# Designing a minibinder against a Thermoprotei PH domain-containing protein

The target is a PH domain-containing protein from Thermoprotei.

Target sequence: MKVLEKALLLNNNVLEECKVLITDEYIKILLSGRVYFKLLDNRSSLSLIEYKTLSKLRGRTIIIGVNDLIDIKYIRISRISKDVMKIFNDYVGSNTNIYDVYLETKDCTYRFILTQRDMIKLRNYVRKSLHSNK

Starting binder: NNKQFAPFASLSVPSALELVKFVIRVSLKRGISKELTRKNGYNVVLAYIAPSEKEKVEEALRKVDELVEELAAEEAQQ

Predicted structure:
């Protein structure tokens, strides 16, 4: 079992901190309930706002079966905002590469912001799983 | 390939609107325009209500517009 200890799940300018468990049979996303909002601003800048954890958001999980995986794509983020880097500071050093990662499944695409080490763990798992299913 | 991005959780309309109200209030206090404030609220709806639930999405988006007007009026009274 491999663990991505801190990841961000991204949808529509909303980010939620999560932990990702990778097993032989599935990926399990543990949502922390710590949510950040990227706000559009008159100055054409984006800023993150942490929303305090709501009890209804805590403890949610998403399970992706290995047979539901279709593809993985990733792009290194060349100009990462200070707000995003601050979220990862306690997890990794300040000079780690951060990746925008698209995990395509049969039902939907999951978009993560991951450290390089965690992107490699997920990428290797997905590619191995797709090879084995053929 | 044309799959939509996953919602974080399928929240009820009232639960999603609780987060929308927070985002709208912060946006207005920061002096963000009503137009951009509505877009910030729409982003919350689309993150937390499954796109397949079209009637709920439409209801929630309409309620974002109403909330922006209501909360902007509250902010102006201060």
């Amino acid at each position: 079992m491999k663990v991505l200890e801190k990841a961000l799940l991204l949808n529509n300018n909303v980010l939620e901190e999560c932990k990702v468990l990778i097993t032989d049979e599935y990926i399990k996303i543990l949502l922390s309930g710590r949510v950040y909002f990227k706000l559009l601003d008159n100055r054409s800048s984006l800023s993150l706002i942490e929303y305090k954890t709501l009890s209804k958001l805590r403890g949610r999980t998403i399970i992706i079966g290995v047979n539901d995986l279709i593809d993985i794509k990733y792009i290194r983020i060349s100009r990462i905002s200070k707000d995003v880097m601050k979220i990862f500071n306690d997890y990794v050093g300040s000079n780690t590469n951060i990746y925008d990662v698209y995990l395509e499944t049969k039902d939907c695409t999951y978009r993560f912001i991951l450290t390089q080490r965690d992107m490699i763990k997920l990428r290797n798992y997905v590619r191995k799983s797709l090879h084995s299913n053929k | 390939n044309n799959k939509q991005f996953a919602p974080f959780a399928s929240l009820s309309v009232p639960s999603a609107l609780e987060l929308v109200k927070f985002v709208i209030r912060v946006s207005l206090k920061r002096g963000i325009s009503k137009e951009l404030t509505r877009k910030n609220g729409y982003n919350v709806v689309l993150a937390y209500i499954a796109p397949s639930e079209k009637e709920k999405v439409e209801e929630a988006l309409r309620k974002v517009d109403e909330l922006v007007e209501e909360l902007a009026a509250e902010e102006a009274q201060q």

All structures and binding effects here are computed, and would need experiments to confirm them.

## Helix 2 and its neighbours

What is your best estimate: does V44->T/A47->R, in the binder's helix 2, strengthen, weaken or preserve binding?

Result: It weakens binding greatly, by this estimate. V44 rests against target F37, whereas the more polar threonine finds no steady partner. R47 hydrogen-bonds to target N11 but gives up alanine's contact with target V14. Binder Q4 and A6 also lose backbone hydrogen bonds, so the long arginine may be displacing their loop. The starting design remains the incumbent, the best so far.

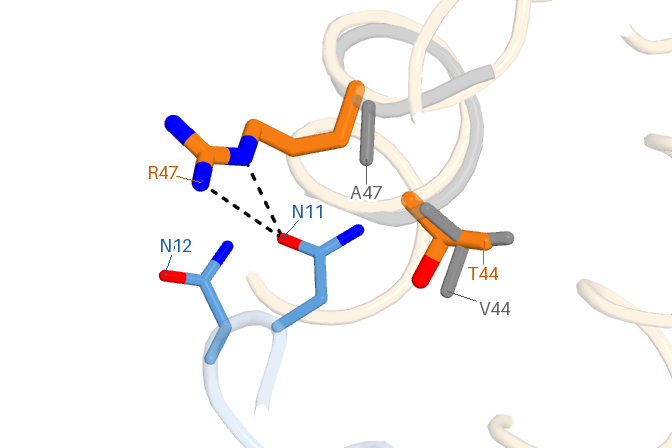
A47->R and V44->T near target N11 and N12, with the old binder laid onto the new pose; old side chains are gray, new ones orange and target residues blue. Only one of the repeated predictions is pictured each time, with dashes for its possible hydrogen bonds; the text counts only contacts that most of the models share.

Will L19->M/Y48->F, in helices 1 and 2, let the binder engage the target more strongly?

Result: No, about as strongly, by prediction. M19 keeps target Y51 and trades L54 for F37 and L57. F48, lacking tyrosine's hydroxyl, adds target V35 to its contact with V14. Neither swap is kept.

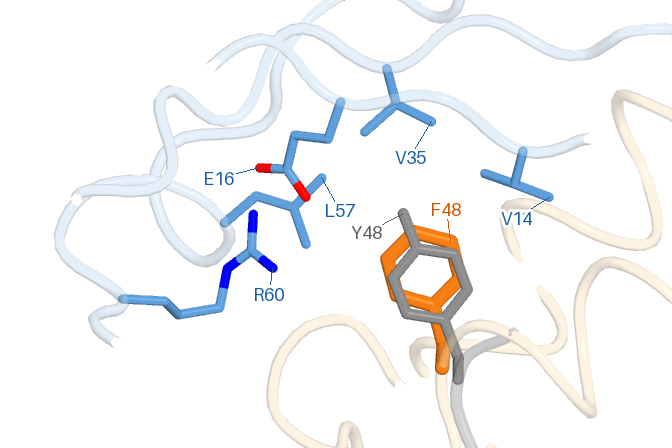
Y48->F beside target V14, E16, V35, L57 and R60.

Does N1->F/N40->G, at the N-terminus and in helix 2, bind less or more avidly than the incumbent?

Result: Far less avidly, as modelled. Position 1 has no steady contact either way. N40 lies against target L39 and L40 and hydrogen-bonds to the L40 backbone. Glycine loses all of this and tends to loosen helices, making it the likelier cause.

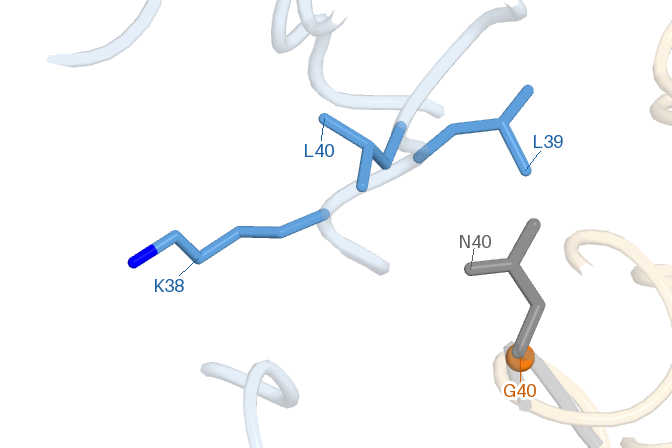
N40->G beside target K38, L39 and L40.

## The binder's loops and flanking helices

After K3->A/L46->V, in the N-terminal loop and helix 2, does the binder attach better?

Result: No, it is predicted to attach much less well. In the incumbent, K3 touches target K106 and C108 and hydrogen-bonds to the K106 backbone, while L46 meets target N12. Both swaps shorten a side chain, but this design cannot be placed reliably, so its contacts offer no explanation.

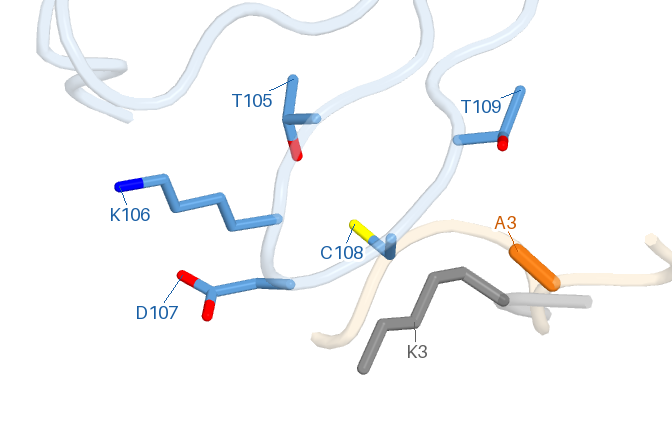
K3->A beside target T105 through T109.

What does F8->Y/A47->S, in the N-terminal loop and helix 2, do to binding?

Result: It weakens predicted binding. F8 nestles among target L9, L10, N11, V14, L15 and E16, yet tyrosine holds none of them steadily, perhaps because its hydroxyl does not fit this largely hydrophobic site. S47 keeps target V14 and makes a backbone hydrogen bond with N11. Binder Q4 and F5 both lose hold of target T109.

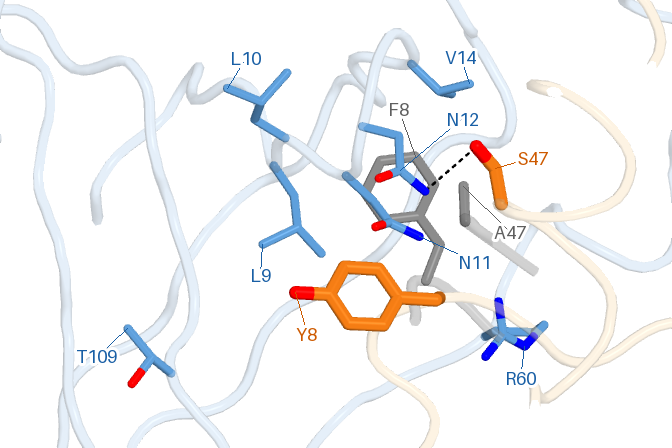
F8->Y and A47->S amid target L9, L10, N11, N12, V14, R60 and T109.

Would you estimate that G31->S/L46->D, in the loop after helix 1 and in helix 2, strengthens, weakens or preserves binding?

Result: It weakens binding sharply, by this estimate. G31 makes a backbone hydrogen bond with target N42, and serine could restrict that turn. Aspartate puts a charge where leucine met target N12. No dependable pose emerges, so both explanations are guesses.

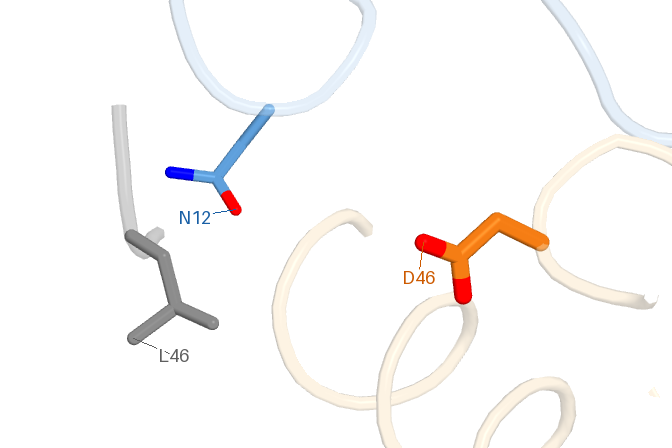
L46->D near target N12, with the variant laid onto the earlier design's pose.

Will R30->Y/L46->I, in helices 1 and 2, make the binder engage more strongly?

Result: No, far less strongly in the prediction. Y30 leans on target L39 and I49 in place of arginine's hydrogen bond to S47, and I46 loses target N12. Backbone hydrogen bonds from binder A6 to target N11 and binder S33 to target N42 also vanish, suggesting a wider shift.

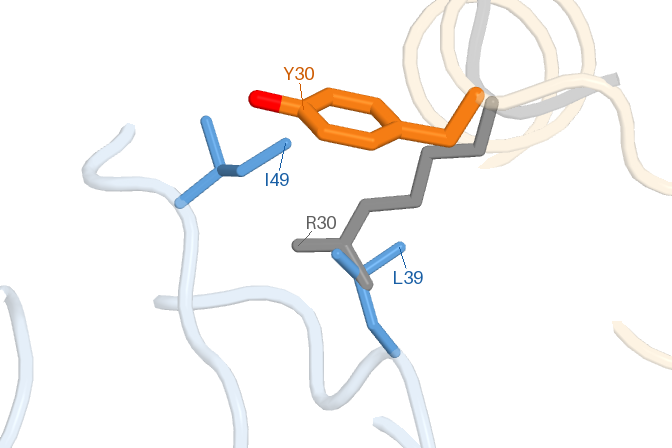
R30->Y beside target L39 and I49, with the old binder laid onto the new pose.

Does S15->P/S33->A, in helix 1 and the loop after it, bind less or more avidly than the incumbent?

Result: Less avidly, as computed. Position 15 only grazes target K56 before and after, and A33 keeps serine's backbone hydrogen bond with target N42. The contacts do not explain the drop.

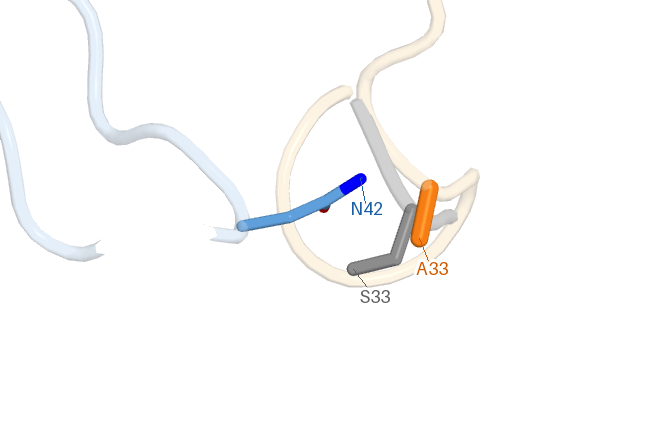
S33->A beside target N42.

## Hydrophobic side chains along the interface

After F22->W/Y48->D, in helices 1 and 2, does the binder attach better?

Result: No, it is expected to attach far less well. F22 sits on target F37, I49 and Y51. Tryptophan spreads across more of the target but loses I49, while D48 exchanges target V14 for a hydrogen bond to N11. Binder F5, A6 and F8 each lose a contact too. Extra bulk, a charge beside hydrophobic surface, or both may be responsible.

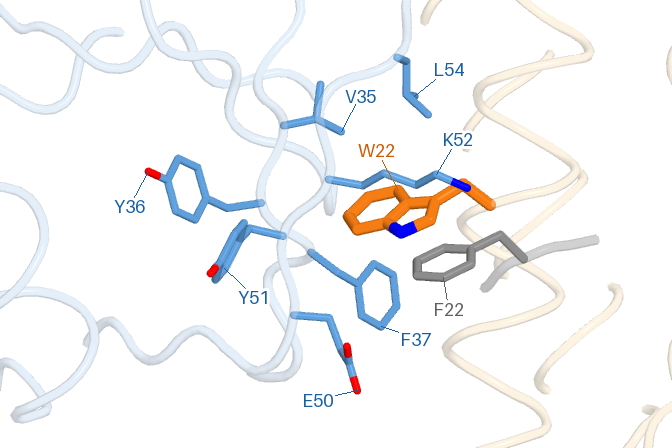
F22->W among target V35, Y36, F37, E50, Y51, K52 and L54.

What does Q4->P/F8->L, both in the N-terminal loop, do to binding?

Result: It strengthens predicted binding, and this design becomes the incumbent. P4 keeps the backbone hydrogen bond with target T109, and its ring may stiffen the loop. L8 retains target L9, L10, N11 and V14 while releasing L15 and E16. A smaller hydrophobic side chain may seat more easily, though the two swaps' effects cannot be separated.

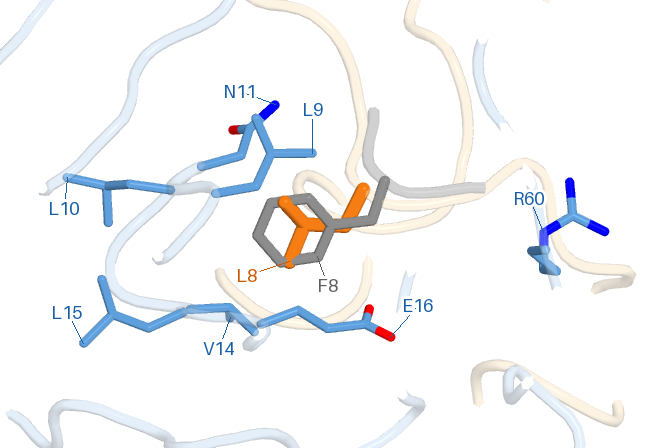
F8->L amid target L9, L10, N11, V14, L15, E16 and R60.

By your estimate, does L36->M/V44->I, both in helix 2, strengthen, weaken or preserve binding?

Result: It weakens binding, by this estimate. Position 36 moves from target D41 and N42 to L40 and D41, and binder K39 loses target L40. I44 meets target F37 just as valine does. These modest changes leave the cause unclear.

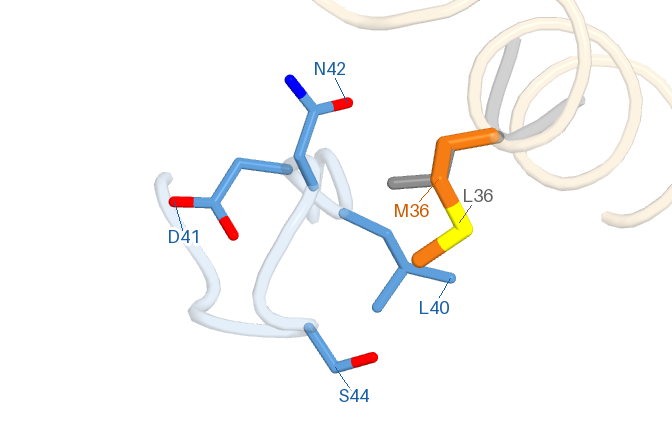
L36->M beside target L40, D41, N42 and S44.

Will F5->I/Y48->F, in the N-terminal loop and helix 2, let the binder engage more strongly?

Result: Yes, more strongly by prediction, and this design is the new incumbent. I5 keeps target Y102, T109 and R111, and adds packing and a backbone hydrogen bond with N11. F48 reaches beyond target V14 to V35 and L57, a greasy patch that plausibly suits a ring without a hydroxyl. Y48->F brought no gain alongside L19->M, so its own share is uncertain.

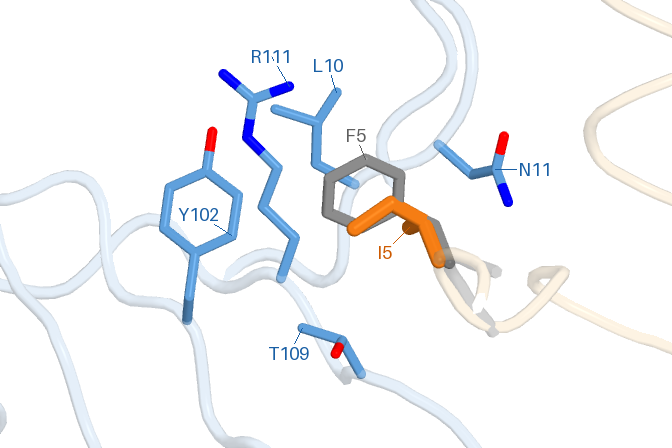
F5->I among target L10, N11, Y102, T109 and R111.

## The N-terminus and the helical faces

Does N1->S/E70->K, at the N-terminus and in helix 3, bind less or more avidly than the incumbent?

Result: About equally avidly, as modelled, so the incumbent stays. S1 gains a backbone hydrogen bond with target E104, which may be worth little at a mobile chain end. Position 70 has no steady target contact with either charge.

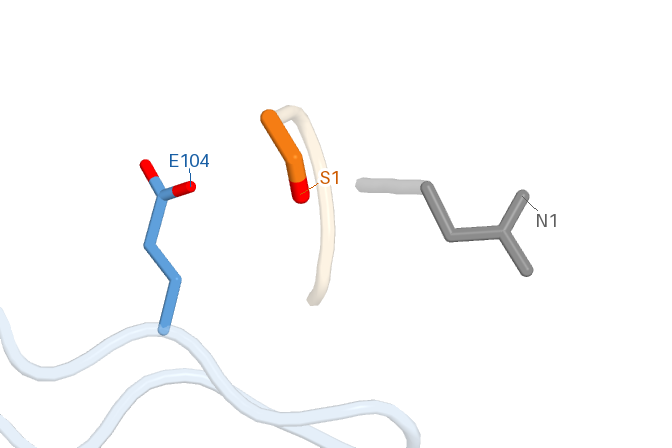
N1->S near target E104, with the old binder laid onto the new pose.

After R30->K/L36->N, in helices 1 and 2, does the binder attach better?

Result: No, about as before in the prediction, and neither swap is kept. K30 retains target L39 and trades the hydrogen bond to S47 for contact with I49. N36 keeps target L40, loses N42 and hydrogen-bonds to the D41 backbone. This partly polar edge seems to accept several arrangements.

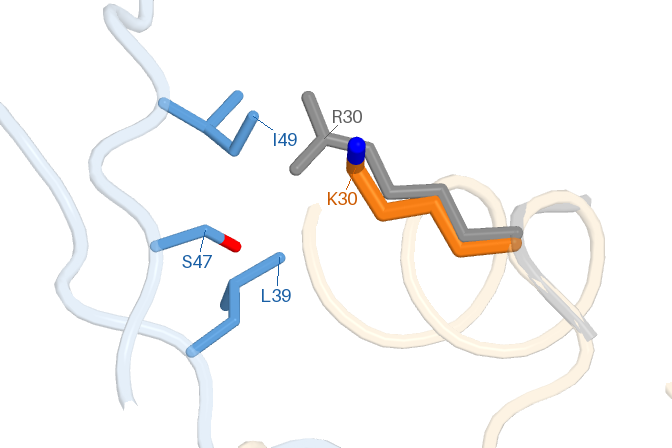
R30->K beside target L39, S47 and I49.

What does L19->P/L46->R, in helices 1 and 2, do to binding?

Result: Nothing notable; predicted binding holds steady and the incumbent stands. P19 keeps target Y51 but loses L54, and R46 merely brushes target N11 and N12. Leucine therefore seems dispensable at 46 here, so the earlier setbacks may reflect the particular replacements or their partner swaps.

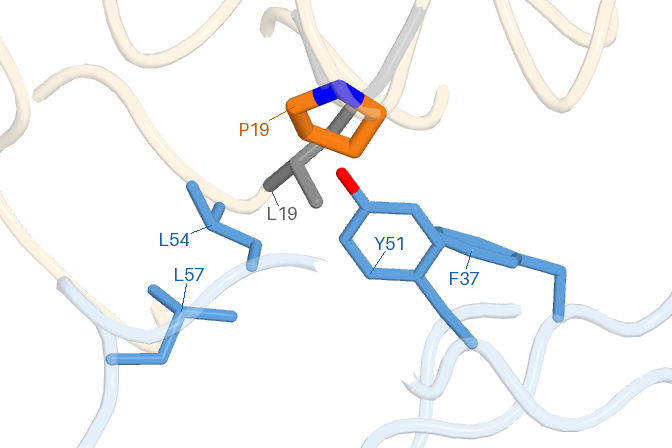
L19->P near target F37, Y51, L54 and L57.

Would you estimate that V26->I/A47->Q, in helices 1 and 2, strengthens, weakens or preserves binding?

Result: It weakens binding greatly, by this estimate. I26 still meets target I49, Q47 still meets target N11 and V14, and only binder L8's contact with target L10 disappears. That hardly explains so large a drop, although both swaps add bulk and crowding is possible.

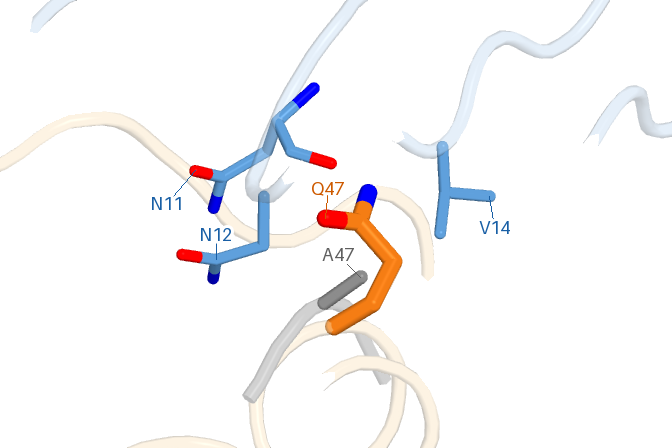
A47->Q beside target N11, N12 and V14.

## What this target asks of a binder

The best design carries Q4->P/F5->I/F8->L/Y48->F. It is predicted to bind better than the start, with a confidently modelled interface.

Final binder: NNKPIAPLASLSVPSALELVKFVIRVSLKRGISKELTRKNGYNVVLAFIAPSEKEKVEEALRKVDELVEELAAEEAQQ

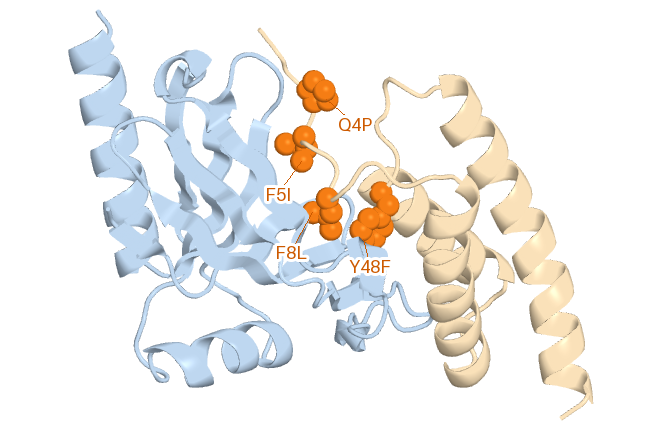
The final complex, with the target pale blue, the binder pale orange and side chains that differ from the start as orange spheres.

The predictions favor an N-terminal loop whose backbone hydrogen-bonds to target T109 and N11. Proline suits binder position 4, and medium-sized aliphatic side chains suit 5 and 8, facing target Y102 and R111 on one side and L9, L10 and V14 on the other.

On the helices, they favor hydrophobic cover: binder F22, V23, V26 and V44 over target F37, I49 and Y51, and binder F48 over target V14, V35 and L57. Binder N40 supplies a hydrogen bond to the target's L40 backbone. Alanine looks safest at binder 47, since every design with something larger there fares worse. Binder positions 1, 19, 30, 36 and 70 tolerate some change.

The predictions discourage tyrosine at binder 8, tryptophan at 22, glycine at 40, threonine at 44 and aspartate at 48, though each was tried only with a second swap. Above all, they warn against gaining a new contact at the cost of the N-terminal loop's hold on the target.